# Minibinder variants against a Haliscomenobacter viral A-type inclusion protein

The target was the viral A-type inclusion protein from Haliscomenobacter.

Target sequence: MIASMLLMALIYACGTGSAGGQEQQIENEMMAAHDRIMPKMGELNDLYKEMRQYLFLDTTMTMETRERLSMVTVNLKESEEEMMNWMNGISDLAQKKTTMKSEELIKYLTEQKNEINRIGDFTDKSITEAKTALAQRKK

Starting minibinder sequence: SDDDDAAIDAAIAARLRPLLARLEALVNHIGDDPGLSEEEVAELLRQVAVVDGQIAALVARFKDPRIFFSFADQTFAIMKKKKKALRKRE

Predicted structure:
Amino acid sequence: MIASMLLMALIYACGTGSAGGQEQQIENEMMAAHDRIMPKMGELNDLYKEMRQYLFLDTTMTMETRERLSMVTVNLKESEEEMMNWMNGISDLAQKKTTMKSEELIKYLTEQKNEINRIGDFTDKSITEAKTALAQRKK
Amino acid sequence: SDDDDAAIDAAIAARLRPLLARLEALVNHIGDDPGLSEEEVAELLRQVAVVDGQIAALVARFKDPRIFFSFADQTFAIMKKKKKALRKRE
């Protein structure tokens, strides 16, 4: 009886430590999303440069087309900036892991994971729109 | 000649500065005045489109590509501000 209660107490203590496993899983998912999006940053910059030249050197473009393609170009810049801002915002994660309670850290990591996934979706959409616009560019 | 190109670019830049200031002023007006009607915002956006077209026509004439890119980037910074201003109103 006493040995079983001590074993259950040890399992219970380890069970409360399993919240650290959830935190690590969310952090791993967050970093996997970052690693998927990071290679696209060079492509965002290259597409921005091509769109910039297209918008300012095509003398046949209507004002309506220019307004639409200007927004495509802005979205490329925003995608890059949102990724840079996200990386800057996560730079204190090591400190947060030592100072936040488990419940607070789980909420924080979940919010950051959701945000990096949103940035990835916006990046993919921005790239697709720019490539479509450039494919419609003649010659 | 290089001296002619620099003079052309200086003249273009001088014409662009007030247009960029006007573009930014129009965008700031949209963002800073929550009391604007839908019709008033539409008129300000029409003026933005006109000024943007005037800027584009001048930027295309720069001889130095670094100056070209600098002014093009300034224009996109203002257009990004426009997007934010319109989102705030929704």

All structures were computed rather than measured, as was every judgment of whether a change strengthened, weakened or maintained binding.

## Contacts with target Arg52 and Arg66

The first mutant changed binder phenylalanine 69 to glutamate and was predicted to be neutral. In helix 3, Phe69 had rested against target Arg52 and Gln53. Glu69 gave up Gln53 but stayed against Arg52 and formed a salt bridge with it, so the new charge pair may have offset the lost aromatic packing. The starting design remained the running best.

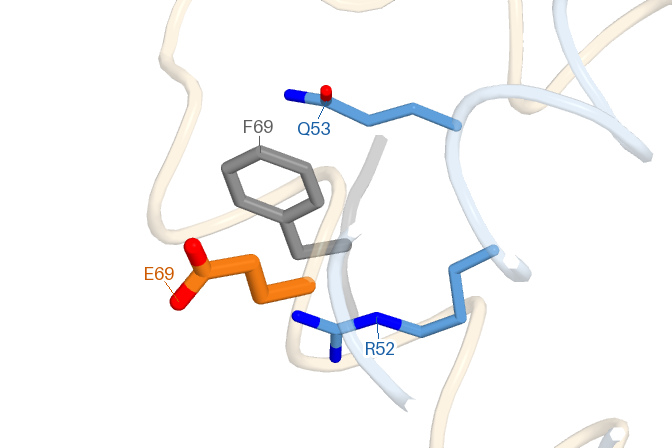
Binder phenylalanine 69 to glutamate, with the old side chain in gray, the new one in orange, and target Arg52 and Gln53 in blue. These views use one predicted model apiece and draw its polar contacts as dashes; the text counts only contacts that most of the models share.

Changing binder aspartate 52 to glutamine made predicted affinity fall sharply. Asp52, in helix 2, had formed a salt bridge with target Arg66, and the mutant could not be placed reliably on the target. Glutamine can form hydrogen bonds but is longer and uncharged, which suggested that the negative charge mattered here.

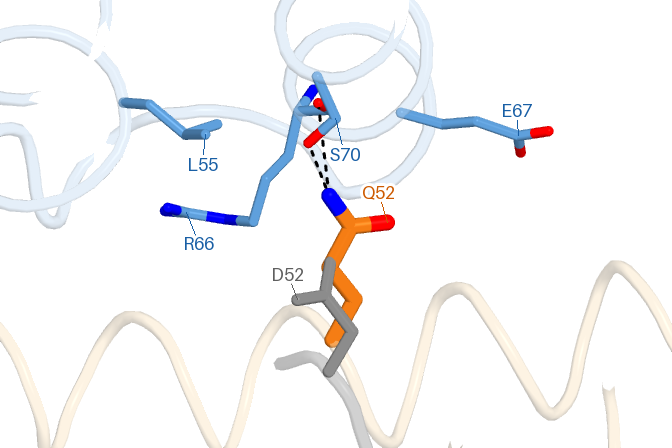
Binder aspartate 52 to glutamine, shown with target Leu55, Arg66, Glu67 and Ser70.

The change of binder aspartate 73 to threonine brought a large predicted loss. From helix 3, Asp73 had touched and hydrogen-bonded to target Tyr48 while pairing with the charge of target Arg52. The model found no dependable binding mode for the mutant, plausibly because a neutral hydroxyl could not fill both roles of the carboxylate.

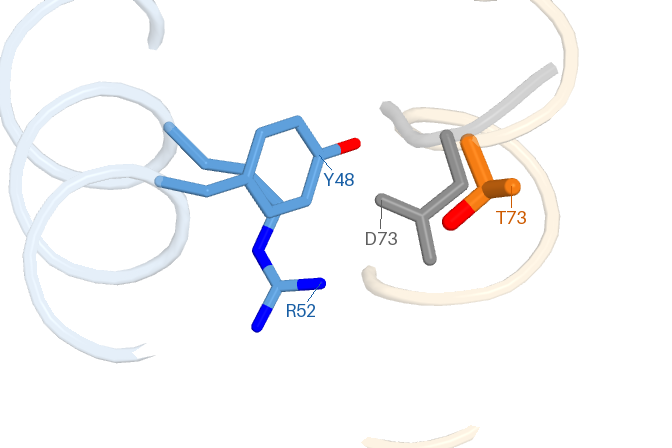
Binder aspartate 73 to threonine, laid onto the earlier design's pose beside target Tyr48 and Arg52.

## The surfaces around target Phe56 and Glu78

Mutating binder alanine 56 to aspartate was predicted to be strongly deleterious. The methyl group of this helix 2 residue had fitted against target Phe56 and Arg66. The mutant's placement was too uncertain to read contacts from, but pressing a charged group against the aromatic ring may have cost more than the nearby arginine could repay.

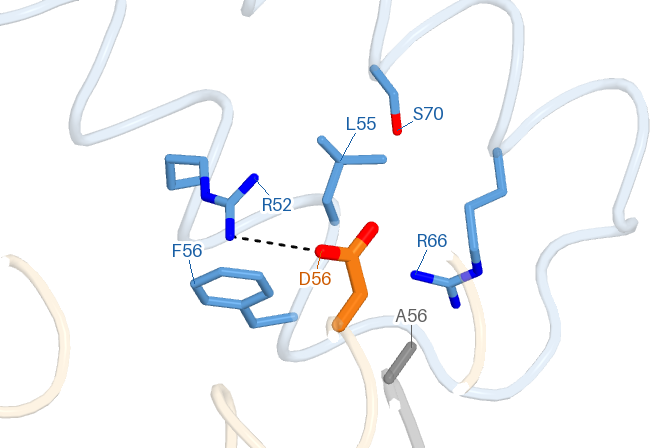
Binder alanine 56 to aspartate, among target Arg52, Leu55, Phe56, Arg66 and Ser70.

A mutant taking binder lysine 83 to serine was much less likely to bind, by the model. Lys83, in helix 3, had lain along target Met71 and Glu78, with a hydrogen bond to target Asn75 and a salt bridge to Glu78. No well-defined complex emerged with serine, which presumably lacked the reach and charge to sustain these interactions.

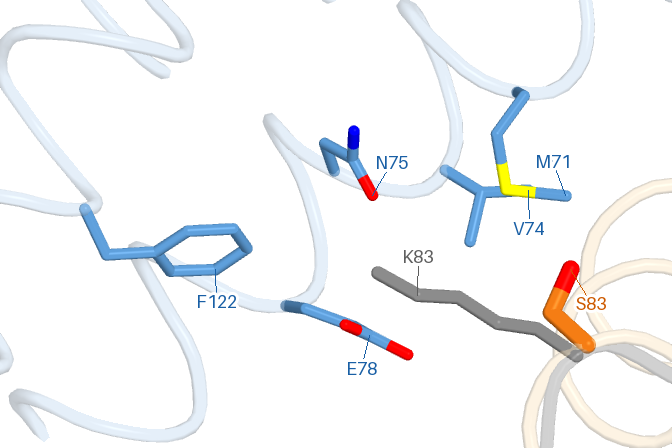
Binder lysine 83 to serine, superimposed on the earlier design's pose with target Met71, Val74, Asn75, Glu78 and Phe122.

With the change of binder valine 59 to phenylalanine, predicted affinity fell steeply. Val59 had contacted target Phe56 from helix 2, and the model could not settle on an orientation for the mutant. Because both side chains are hydrophobic, the likelier problem was size or shape, with too little room for another ring beside the target's.

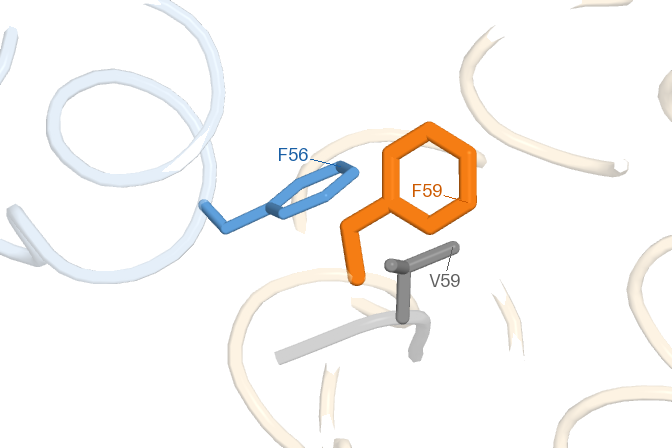
Binder valine 59 to phenylalanine, next to target Phe56.

Changing binder phenylalanine 68 to arginine was predicted to be beneficial. Phe68, in helix 3, had leaned on target Phe56 and Leu57, whereas Arg68 made no persistent contact with the target in this mutant. The contacts therefore did not explain the gain. This mutant became the running best, and Arg68 was carried forward.

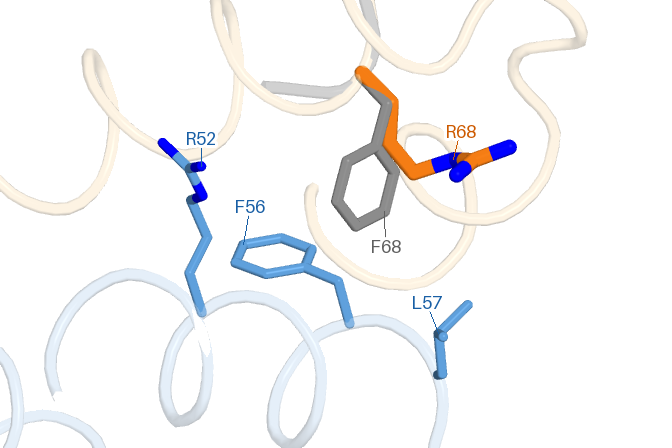
Binder phenylalanine 68 to arginine, shown with target Arg52, Phe56 and Leu57.

## Binder helices 2 and 3 across the target face

The next mutant, binder aspartate 73 to valine, showed a large predicted loss against the running best. Valine could supply neither the hydrogen bond to target Tyr48 nor the salt bridge to target Arg52, and the binder's position became uncertain. Together with the threonine result, this pointed to a need for the carboxylate, although both replacements are also β-branched and their shape may have contributed.

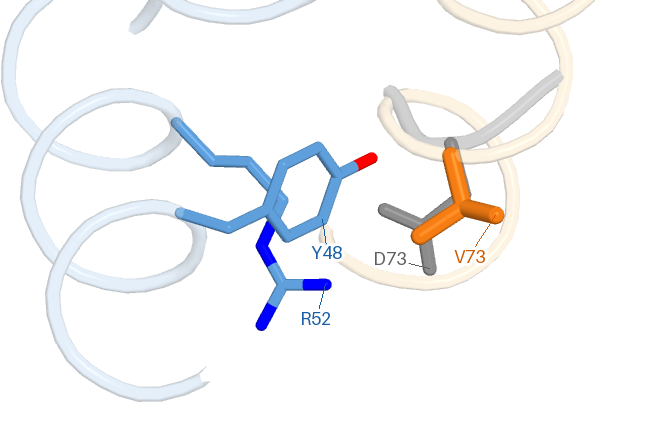
Binder aspartate 73 to valine, overlaid on the earlier design's pose with target Tyr48 and Arg52.

Mutating binder lysine 80 to leucine made predicted affinity rise sharply. Lys80, in helix 3, had touched target Val74 and formed a salt bridge with target Glu81. Leu80 nestled against target Val74 and Glu78, while binder Lys84 took over the pairing with Glu81. The gain probably came from giving Val74 a better hydrophobic partner without leaving Glu81 unpaired. Leu80 joined Arg68 in the running best.

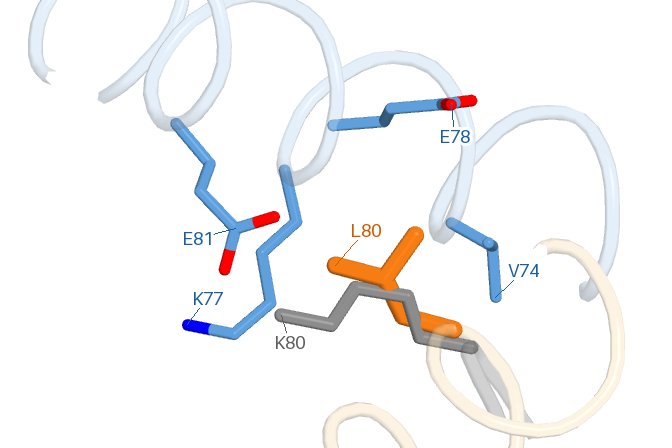
Binder lysine 80 to leucine, facing target Val74, Lys77, Glu78 and Glu81.

The change of binder alanine 49 to tyrosine left predicted affinity about the same. Ala49, in helix 2, had only grazed target Glu67, and the larger tyrosine made fuller contact with it. Extra packing against a charged side chain at the edge of the site apparently offered little, and Ala49 was retained.

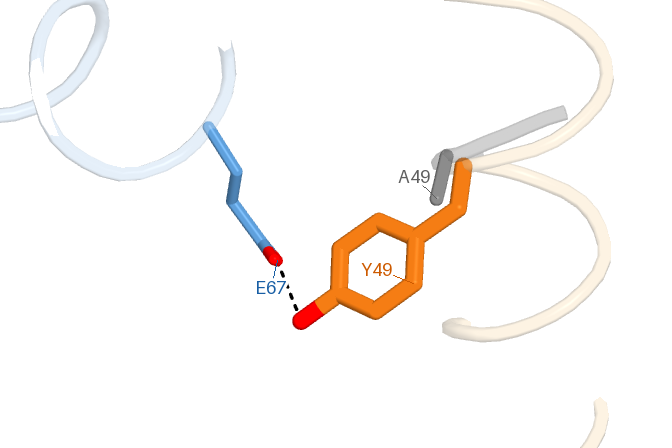
Binder alanine 49 to tyrosine, beside target Glu67.

Changing binder lysine 83 to asparagine was predicted to be highly deleterious. Asn83 still touched target Met71 but lost the hydrogen bond to target Asn75 and both the packing and the salt bridge with target Glu78. Farther along the helix, binder Asp73 also lost its packing against target Tyr48. As with serine, a shorter, neutral polar group seemed unable to replace a long, positively charged one.

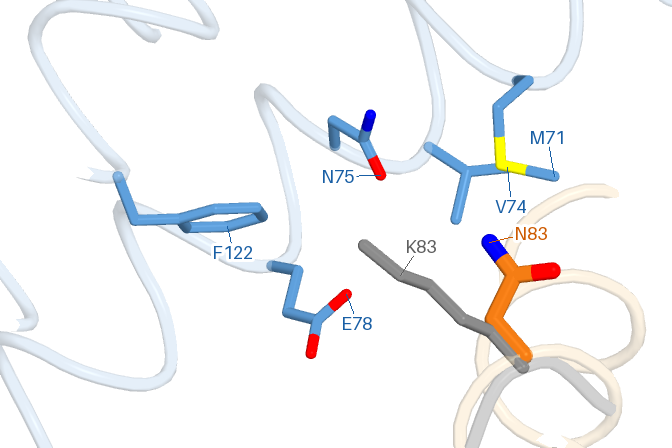
Binder lysine 83 to asparagine, among target Met71, Val74, Asn75, Glu78 and Phe122.

A mutant taking binder phenylalanine 76 to isoleucine gave a predicted gain. At the centre of the helix 3 face, Phe76 had contacted target Tyr48, Arg52, Leu55, Phe56, Ser70 and Thr73. Ile76 no longer reached Leu55 or Ser70 but kept the others, and binder Lys83 gained packing against target Val74. The smaller hydrophobic side chain may have let the helix seat more comfortably. Ile76 was carried forward with Arg68 and Leu80.

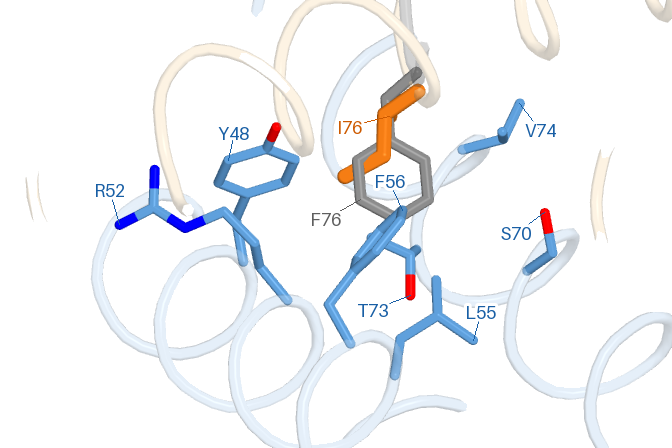
Binder phenylalanine 76 to isoleucine, surrounded by target Tyr48, Arg52, Leu55, Phe56, Ser70, Thr73 and Val74.

## The edges near target Glu78 and Glu67

Mutating binder arginine 87 to lysine produced no clear predicted gain or loss. Arg87, near the end of helix 3, had formed a salt bridge with target Glu78, while Lys87 held no consistent contact. That bridge appeared dispensable, perhaps because binder Lys83 already paired with the same glutamate. The running best kept Arg87.

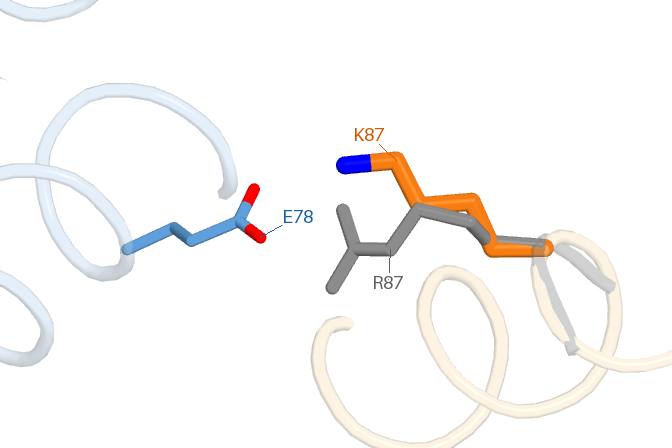
Binder arginine 87 to lysine, shown with target Glu78.

The change of binder alanine 49 to lysine was predicted to be neutral and was not kept. Where alanine had scarcely reached target Met63 and Glu67, Lys49 lay against Glu67 and formed a salt bridge with it. Charge pairs at the rim of an interface compete with water and restrain flexible side chains, which may have cancelled any benefit.

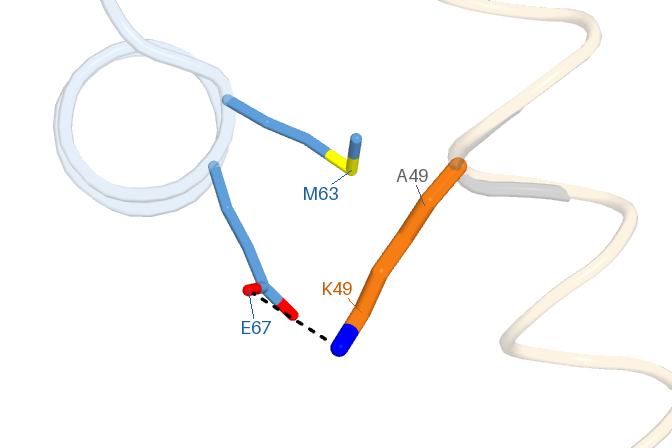
Binder alanine 49 to lysine, near target Met63 and Glu67.

A mutant changing binder alanine 49 to phenylalanine was about as likely to bind as the running best, by the model. The ring turned alanine's marginal contacts with target Met63 and Glu67 into real packing. Even a hydrophobic contact with the methionine seemed to add little here, and the change was set aside.

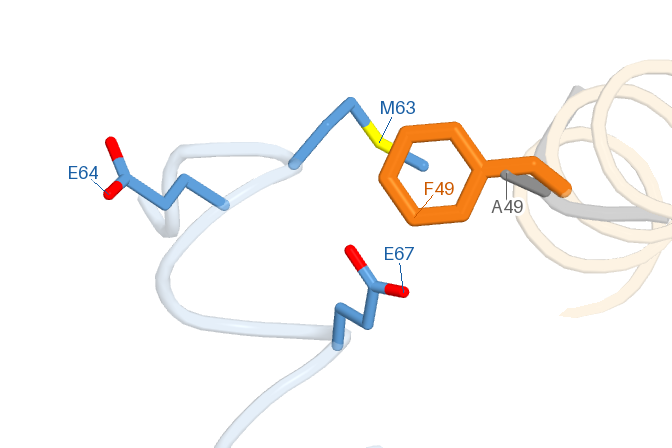
Binder alanine 49 to phenylalanine, alongside target Met63, Glu64 and Glu67.

With the change of binder alanine 49 to methionine, predicted affinity held steady. Met49 rested on target Glu67, and binder Ile76 picked up a contact with target Val74. Aromatic, charged and flexible nonpolar side chains had now all matched alanine, suggesting a tolerant position that contributed little. The running best was unchanged.

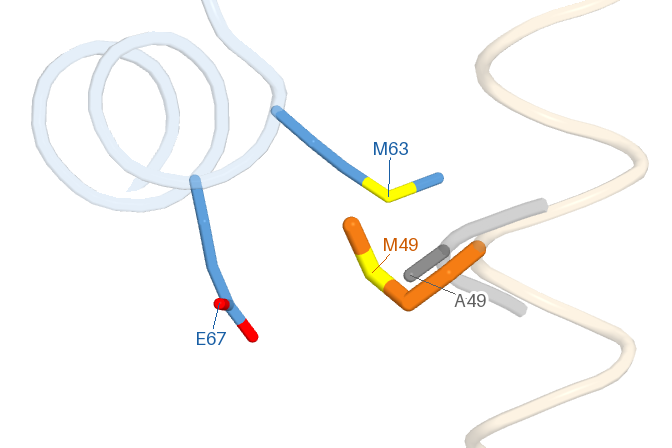
Binder alanine 49 to methionine, shown with target Met63 and Glu67.

## The target stretch from Arg52 to Arg66

Changing binder alanine 56 to glutamate made predicted affinity fall. Glu56 preserved the packing against target Phe56 and Arg66 and formed its own salt bridge with Arg66, but binder Asp52 lost its bridge to that arginine. Target Val74 also gained contact with binder Ile76 and lost it with binder Lys83. The new acid thus appeared to displace an existing charge pair while, like aspartate, bringing charge close to an aromatic ring. Ala56 was retained.

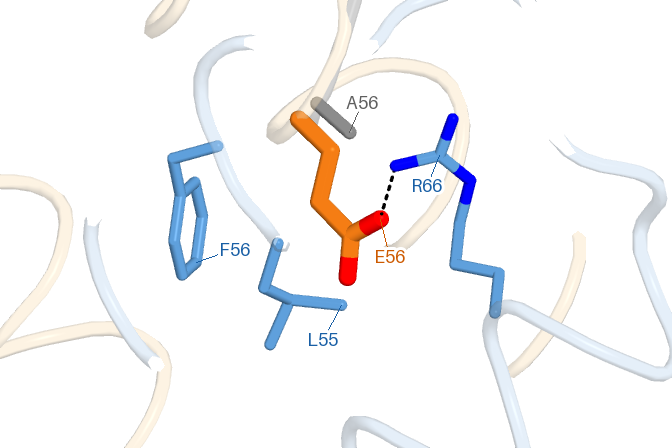
Binder alanine 56 to glutamate, facing target Leu55, Phe56 and Arg66.

Mutating binder phenylalanine 69 to aspartate had no appreciable effect on predicted affinity. In the running best, Phe69 lay against target Arg52, and Asp69 kept that contact while adding a salt bridge. This echoed the glutamate mutant and implied that a ring or an acid served about equally well beside the arginine. Phe69 stayed in place.

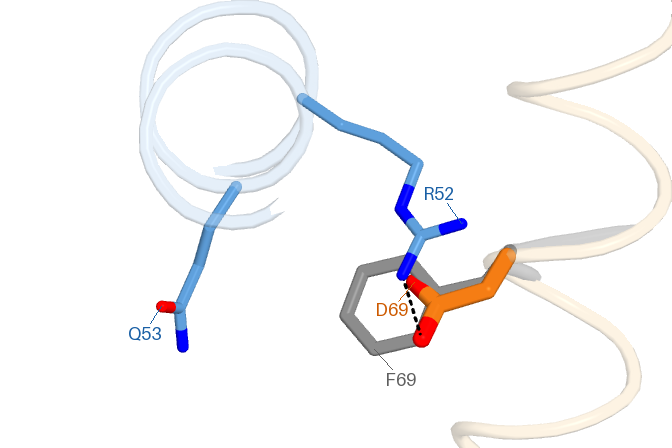
Binder phenylalanine 69 to aspartate, beside target Arg52 and Gln53.

The change of binder valine 50 to tryptophan was predicted to be neutral. Neither side chain at this helix 2 position made lasting contact with the target, so the added bulk probably lay outside the interface. The change was not carried forward.

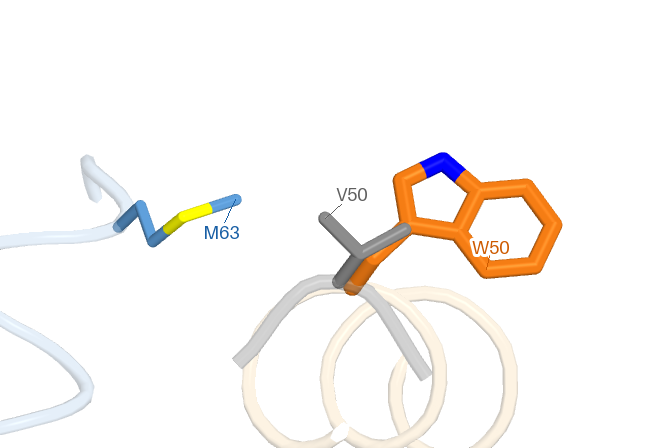
Binder valine 50 to tryptophan, shown with target Met63.

## The whole interface

The best design overall combined phenylalanine 68 to arginine, phenylalanine 76 to isoleucine and lysine 80 to leucine. Its predicted affinity was far above that of the starting design, and its interface was modelled with confidence. In this complex, binder Arg68 rested against target Leu57.

Final minibinder sequence: SDDDDAAIDAAIAARLRPLLARLEALVNHIGDDPGLSEEEVAELLRQVAVVDGQIAALVARFKDPRIRFSFADQTIAIMLKKKKALRKRE

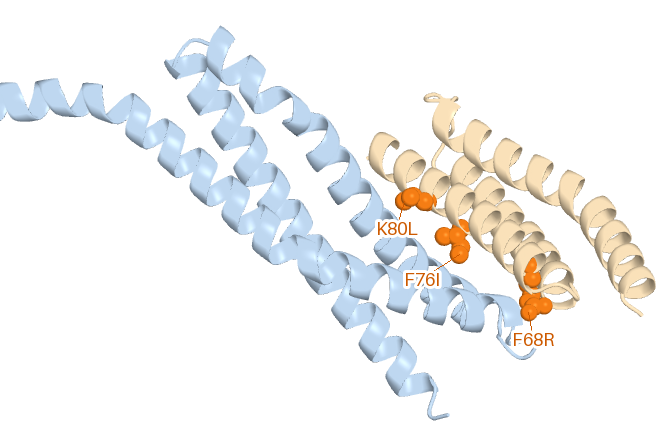
The whole final complex, with the target in pale blue, the binder in pale orange and the side chains that differ from the start as orange spheres.

The predictions favored a compact nonpolar centre. Binder Ala56, Val59, Ala72, Thr75 and Ile76 gathered around target Phe56, and binder Leu80 covered target Val74. Fit seemed to matter more than bulk, since isoleucine was preferred to phenylalanine at binder position 76, as was valine at 59. Leucine in place of lysine at 80 gave the largest predicted gain, with binder Lys84 on hand to pair with target Glu81. Arginine was preferred to phenylalanine at binder position 68, for reasons the contacts left unclear.

Around that centre, the predictions favored specific complementary charges: binder Asp52 for target Arg66, binder Asp73 for target Tyr48 and Arg52, and binder Lys83 for target Asn75 and Glu78. Every uncharged replacement tried at these positions caused a large predicted loss. By contrast, binder positions 49, 50, 69 and 87 tolerated the changes tested, and adding packing or salt bridges at 49 or 69 brought no predicted benefit.

By the model, a binder for this target should therefore keep aspartates at 52 and 73, a long positive side chain at 83, a small nonpolar one at 56, and medium-sized aliphatic ones at 59, 76 and 80. It should avoid an acid at 56, aromatic bulk at 59 or 76, and loss of charge at 52, 73 or 83.